# Side-chain swaps in an antibody Fv against a Streptomyces ANTAR domain-containing protein

The target was an ANTAR domain-containing protein from Streptomyces, and the sequence used may represent a single domain.

Target sequence: MTAEVLELRLQCAQLRRALDSRAAIDQARGMVMALAPCSCGKAWDVLVDVSQHSNVKLRDVATALVATSEGEPLPTALRRALRLALRRCRPAERA

The site comprised several helical segments and adjoining loops. It included Leu35, a stretch from Thr68 to Pro73, and a helix bearing Arg79, Leu82 and Arg83. The binder was an antibody Fv of 232 residues.

Starting sequences: VH: QVQLVQSGAEVKKPGSSVKVSCKASGYTFAILMTSWVRQAPGQGLEWMGRIFQALGIANYAQKFQGRVTITADKSTSTAYMELSSLRSEDTAVYYCARGSDELLKPYQYDYWGQGTTVTVSS VL: QSVLTQPPSASGTPGQRVTISCSGSSSNIGSHVVNWYQQLPGTAPKLLIYDNDSRVRGVPDRFSGSKSGTSASLAISGLQSEDEADYYCAAYDSSLKRAVFGGGIKLTVL

All structures and binding effects described here were computed, and none was measured. Binder residues are marked heavy or light, and unmarked residues belong to the target. Numbering runs sequentially along each chain and follows no antibody scheme. Each design was built on and compared with the best one so far, called the reference.

## 1. Light Y92F and light S94R

The predicted effect of light Y92F with light S94R on binding was strongly negative. In the starting Fv, light Tyr92 in CDR-L3 rested against Pro73, while light Ser94 had no consistent contact with the target. The variant could not be placed reliably, so its contacts were unknown.

One swap removed a hydroxyl from a contacting ring, and the other added a long, positively charged side chain nearby. Either could have been responsible. The starting Fv remained the reference.

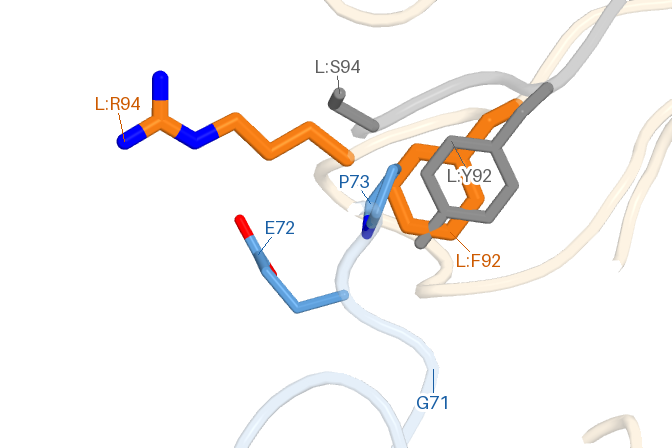
Light Y92F and light S94R are shown with target Gly71, Glu72 and Pro73, with old side chains in gray, new ones in orange and target residues in blue. Each close-up shows one of several predicted models, with close polar atoms joined by dashes; the description keeps to bonds found in a majority of the models.

## 2. Heavy F52Y and heavy Y107V

Given heavy F52Y and heavy Y107V, predicted binding dropped sharply. Heavy Phe52 in CDR-H2 had lain against Leu35. Heavy Tyr107 in CDR-H3 had touched Gly71 and formed a hydrogen bond to its backbone.

No dependable model of the new complex emerged. An added hydroxyl may have been unwelcome beside a leucine, or the short, branched valine may have failed to reach Gly71. The two effects could not be separated, and neither swap was kept.

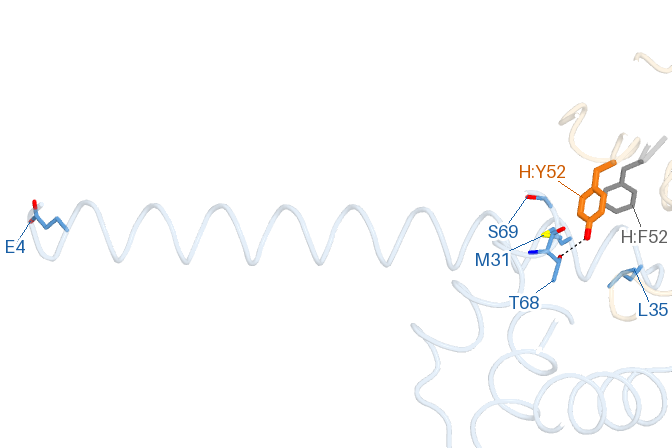
Heavy F52Y is shown with target Met31, Leu35, Thr68 and Ser69.

## 3. Heavy M33A

For the binder carrying heavy M33A, the modelled association was favored over the reference. Neither methionine nor alanine at this CDR-H1 position made a lasting contact with the target. The gains appeared elsewhere: heavy Ile57 met Ser69, and light Tyr92 both leaned on Glu72 and formed a hydrogen bond with it.

The benefit was therefore probably indirect, with the smaller side chain perhaps letting neighboring loops settle against the target. This design became the reference.

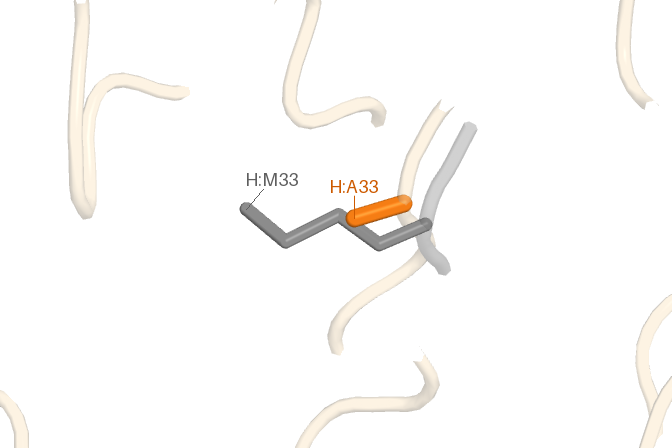
Heavy M33A is shown with no target residue near enough to be drawn.

## 4. Heavy P106D

The binder bearing heavy P106D was predicted to engage the target far less tightly than the reference. Heavy Pro106 in CDR-H3 had sat against Pro73 and Arg79, whereas the variant had no well-defined position on the target.

Aspartate might in principle have paired with Arg79. However, proline supplies a nonpolar ring and restricts the backbone, and losing those properties probably outweighed any attraction between charges. Proline was retained.

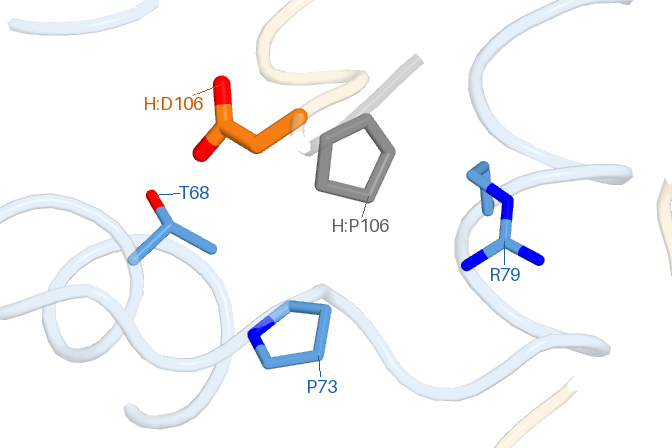
Heavy P106D is shown with target Thr68, Pro73 and Arg79.

## 5. Heavy F52V and heavy L104D

The computed binding change for heavy F52V with heavy L104D was a large decrease. In the reference, heavy Phe52 contacted Leu35 and Ser69, and heavy Leu104 in CDR-H3 lay among Arg79, Leu82 and Arg83.

The variant's placement was too uncertain to interpret. Both swaps removed nonpolar surface from contacting positions, and aspartate would also have brought a charge close to Leu82. Either loss could explain the result, and the reference stood.

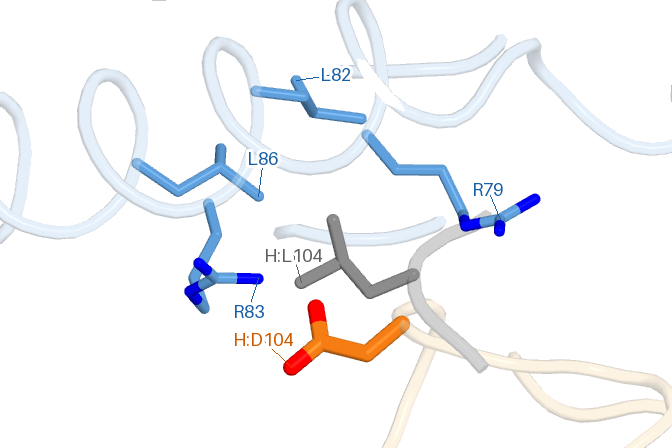
Heavy L104D is shown with target Arg79, Leu82, Arg83 and Leu86, with the variant laid onto the earlier design's pose.

## 6. Heavy I57H and heavy L104D

When heavy I57H and heavy L104D were applied, expected binding went down steeply. Heavy Ile57 in CDR-H2 had touched Ser69, and heavy Leu104 had covered Leu82 and the two nearby arginines. Again, no trustworthy arrangement of the complex was obtained.

Heavy L104D was common to this design and the previous one, which cast suspicion on it. It was not isolated in either, however, and the more polar histidine may have contributed here. Both swaps were discarded.

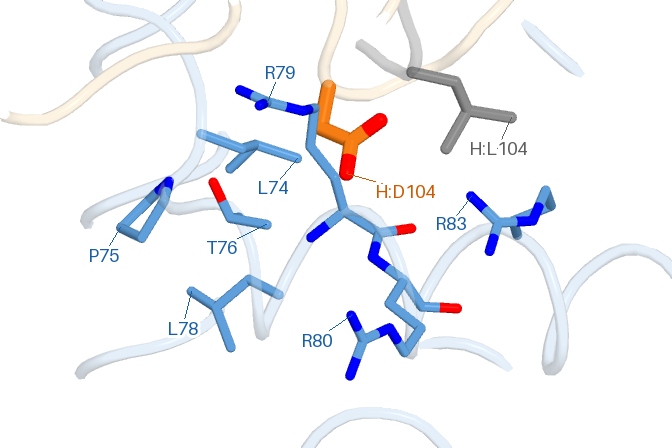
Heavy L104D is shown with target residues including Thr76, Arg79 and Arg83, with the variant superimposed on the earlier design's pose.

## 7. Heavy A54V

The predicted effect of heavy A54V on binding was about neutral. Heavy Ala54 in CDR-H2 had only grazed Ala34 and Leu35. Valine made fuller contact with Leu35, and heavy Asn59 gained a hydrogen bond to the Glu70 backbone.

The position evidently had room for a somewhat larger nonpolar group, but the contacts did not explain why these additions brought no benefit. Alanine was kept.

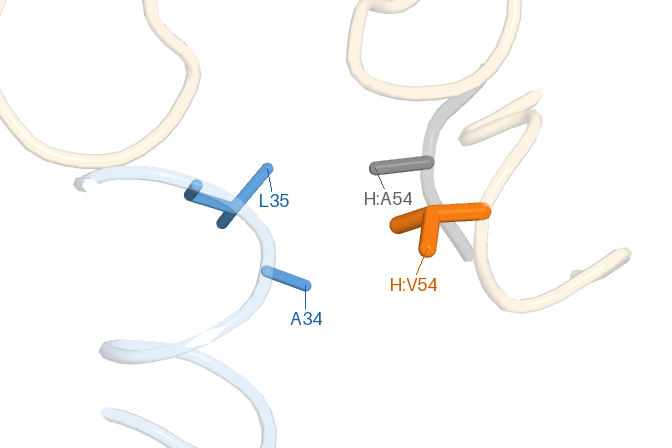
Heavy A54V is shown with target Ala34 and Leu35.

## 8. Heavy Y107S

With heavy Y107S, modelled binding dropped far below that of the reference. Tyrosine had provided both contact with Gly71 and a hydrogen bond to its backbone, and the serine variant could not be positioned with any certainty.

Serine also carries a hydroxyl, but holds it much closer to the main chain. The loss plausibly reflected insufficient reach toward the target loop, reduced contact surface, or both. The reference was unchanged.

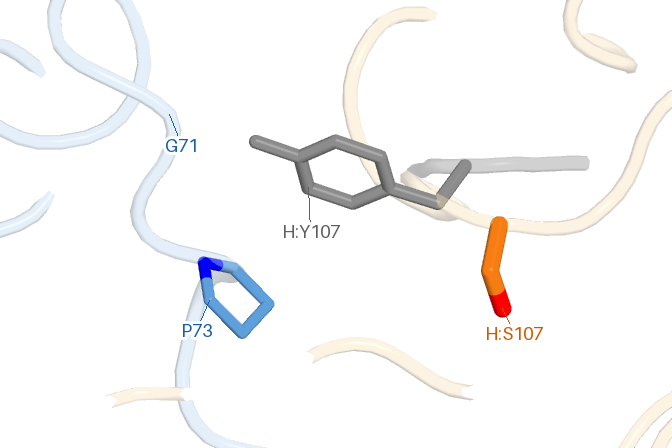
Heavy Y107S is shown with target Gly71 and Pro73.

## 9. Light Y92L

For the binder carrying light Y92L, the computed association was heavily disfavored relative to the reference. Light Tyr92 had spread across Gly71, Glu72 and Pro73 and had formed a hydrogen bond with Glu72. No reliable contacts could be assigned to leucine.

Leucine preserved hydrophobic character but lacked both the hydroxyl and the flat ring, a shape that stacks well against proline. Hydrophobicity alone thus appeared insufficient, and tyrosine stayed.

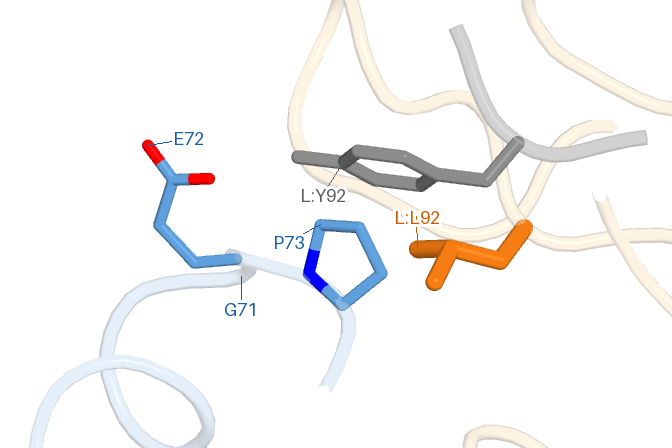
Light Y92L is shown with target Gly71, Glu72 and Pro73.

## 10. Light V33D and light S54E

The binder bearing light V33D and light S54E was predicted to engage the target more tightly than the reference. Light Val33 in CDR-L1 had merely brushed Arg79, whereas aspartate formed a salt bridge with it. Light position 54 in CDR-L2 made no persistent contact before or after.

The heavy chain also adjusted. Heavy Ile31 and heavy Glu102 gained contact with Leu35, and heavy Ile57 with Glu70. Heavy Arg50 lost its hydrogen bond to the Thr68 backbone, heavy Leu55 its contact with Ser69, and heavy Asn59 its packing against Glu70.

The new charge pair was a plausible source of the gain, although neither swap was tested alone. Both were carried into the new reference.

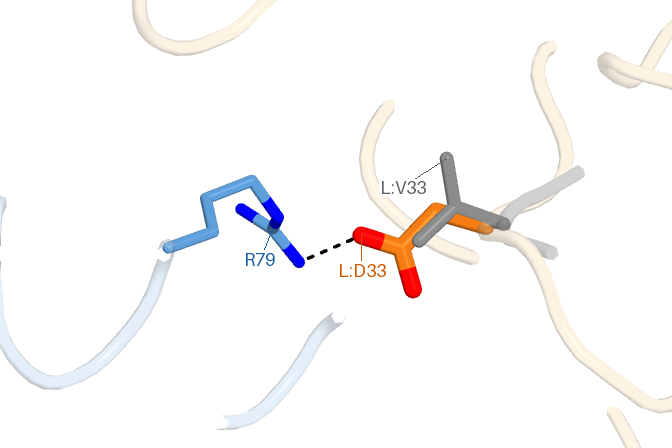
Light V33D is shown with target Arg79, with the old binder laid onto the new pose.

## 11. Heavy K105H

The predicted binding change for heavy K105H was an increase. Heavy Lys105 in CDR-H3 had made no stable contact with the target, while histidine settled against Arg79.

A largely uncharged imidazole ring can stack against arginine, and the swap also removed a positive charge from the vicinity of one. Either feature may have helped. This design became the reference.

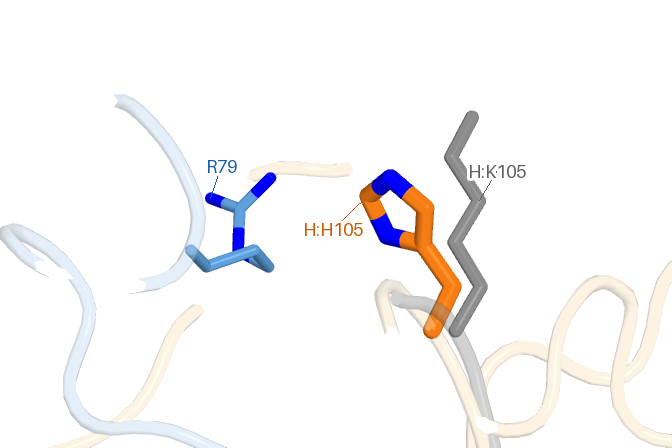
Heavy K105H is shown with target Arg79.

## 12. Heavy I57T and heavy Y107N

When heavy I57T and heavy Y107N were applied, computed binding stayed roughly flat. Heavy Ile57 had rested on Glu70, whereas threonine only skimmed Ser69. Heavy Asn107 kept the hydrogen bond to the Gly71 backbone but lost the tyrosine's packing against Gly71 and Pro73. Elsewhere, heavy Arg50 and heavy Pro106 gained contact with Gly71 and light Tyr92 with Glu72, while heavy Leu103 parted from Leu82.

The contrast with serine suggested that reaching the Gly71 backbone mattered more than having a ring. That inference was tentative, because a second swap was present and the reference had changed since design 8. Neither swap was adopted.

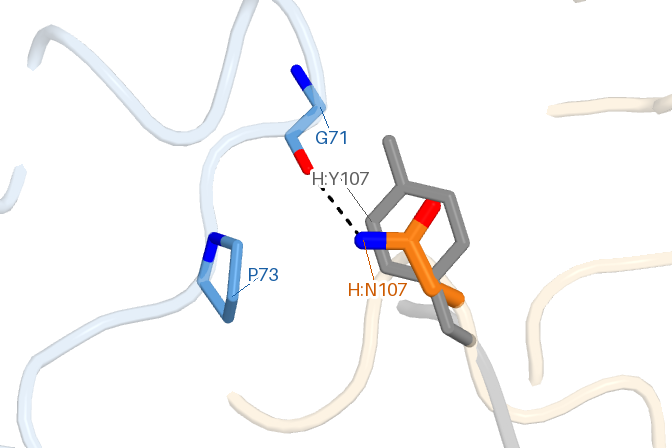
Heavy Y107N is shown with target Gly71 and Pro73.

## 13. Heavy L104E

The modelled effect of heavy L104E on binding was negative. Glutamate preserved the leucine's contacts with Arg79 and Arg83 but lost the one with Leu82, and no salt bridge appeared.

Despite the flanking positive charges, this position seemed to call for nonpolar contact. Glutamate's extra methylene may have made it a better substitute than aspartate, although both aspartate designs carried another swap. Leucine was retained.

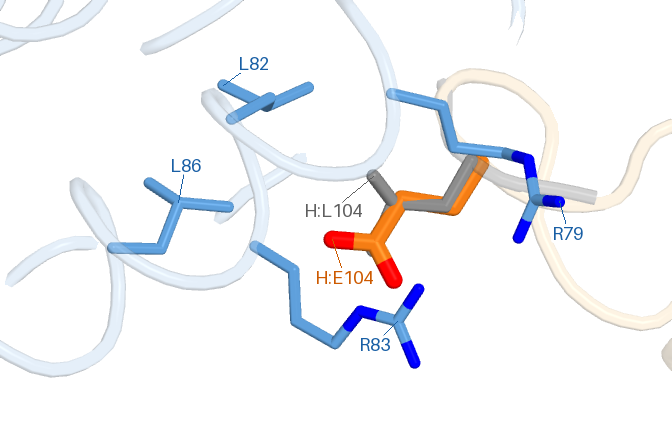
Heavy L104E is shown with target Arg79, Leu82, Arg83 and Leu86.

## 14. Heavy H105N and light R98E

Given heavy H105N and light R98E, predicted binding fell steeply. Heavy His105 had lain against Arg79, while light Arg98 in CDR-L3 had no regular target contact. The variant yielded no credible bound arrangement.

Asparagine may have offered Arg79 too little surface, or the charge reversal may have disturbed the binder's own loops. The design did not distinguish these possibilities, and the reference was kept.

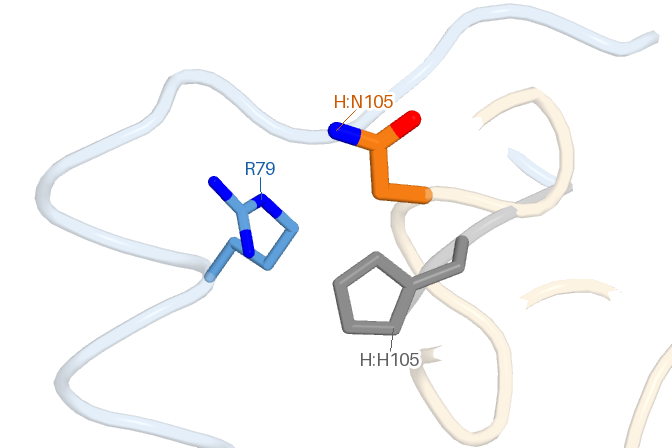
Heavy H105N is shown with target Arg79.

## 15. Heavy L55E

For the binder carrying heavy L55E, the predicted association was strongly disfavored relative to the reference. Heavy Leu55 in CDR-H2 had nestled against Leu15, Arg16 and Leu19. Glutamate lost all three contacts and made only a glancing one with Ser69, and the binder shifted on the target.

Burying a carboxylate beside two leucines probably cost more than pairing with Arg16 could return. The swap was not kept.

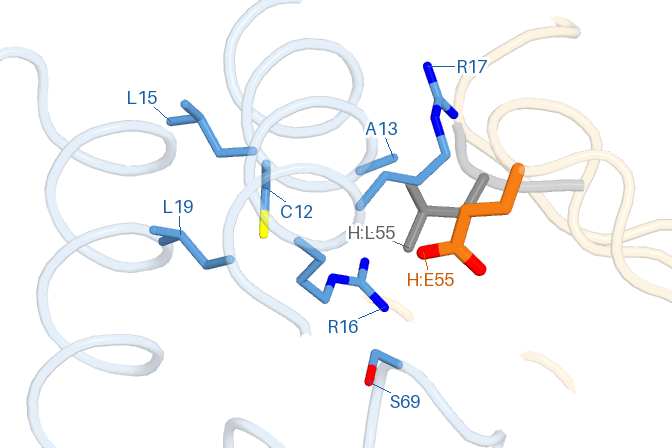
Heavy L55E is shown with target residues including Leu15, Arg16, Leu19 and Ser69.

## Overall best design and target preferences

Design 11 was the best overall, carrying heavy M33A, heavy K105H, light V33D and light S54E. Its predicted binding was far better than that of the starting Fv, and its interface was modelled with moderate confidence.

Final sequences: VH: QVQLVQSGAEVKKPGSSVKVSCKASGYTFAILATSWVRQAPGQGLEWMGRIFQALGIANYAQKFQGRVTITADKSTSTAYMELSSLRSEDTAVYYCARGSDELLHPYQYDYWGQGTTVTVSS VL: QSVLTQPPSASGTPGQRVTISCSGSSSNIGSHDVNWYQQLPGTAPKLLIYDNDERVRGVPDRFSGSKSGTSASLAISGLQSEDEADYYCAAYDSSLKRAVFGGGIKLTVL

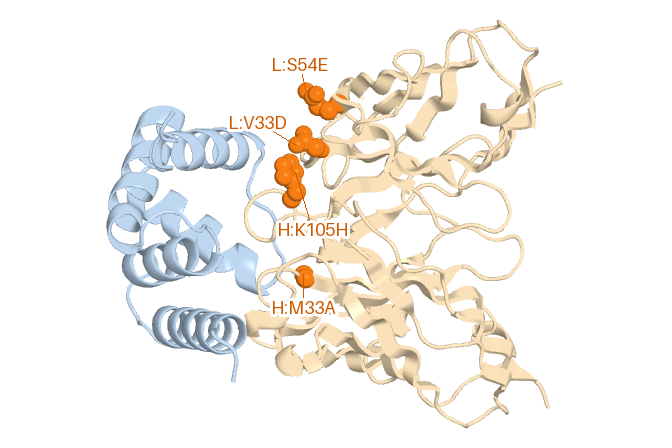
The whole final complex is shown with the target in pale blue, the binder in pale orange and side chains that differ from the start as orange spheres.

The predictions favored nonpolar side chains against the target's helical leucines. Heavy Phe52 met Leu15 and Leu35, heavy Leu55 met Leu15 and Leu19, and heavy Leu104 met Leu82. Heavy Leu103 bridged Leu35 and Leu82 but was never varied. Along the Gly71 to Pro73 loop, the preferred residues were heavy Pro106, light Tyr92 and, at heavy position 107, one able to hydrogen-bond to the Gly71 backbone, either tyrosine or possibly asparagine.

Around Arg79, the favored arrangement combined salt bridges from light Asp33 and light Asp51 with packing from heavy His105. Alanine was preferred to methionine at heavy position 33, apparently indirectly. The predictions argued against serine at heavy position 107, leucine at light position 92, and acidic residues at heavy positions 55, 104 and 106, even though each of those three lay beside a target arginine.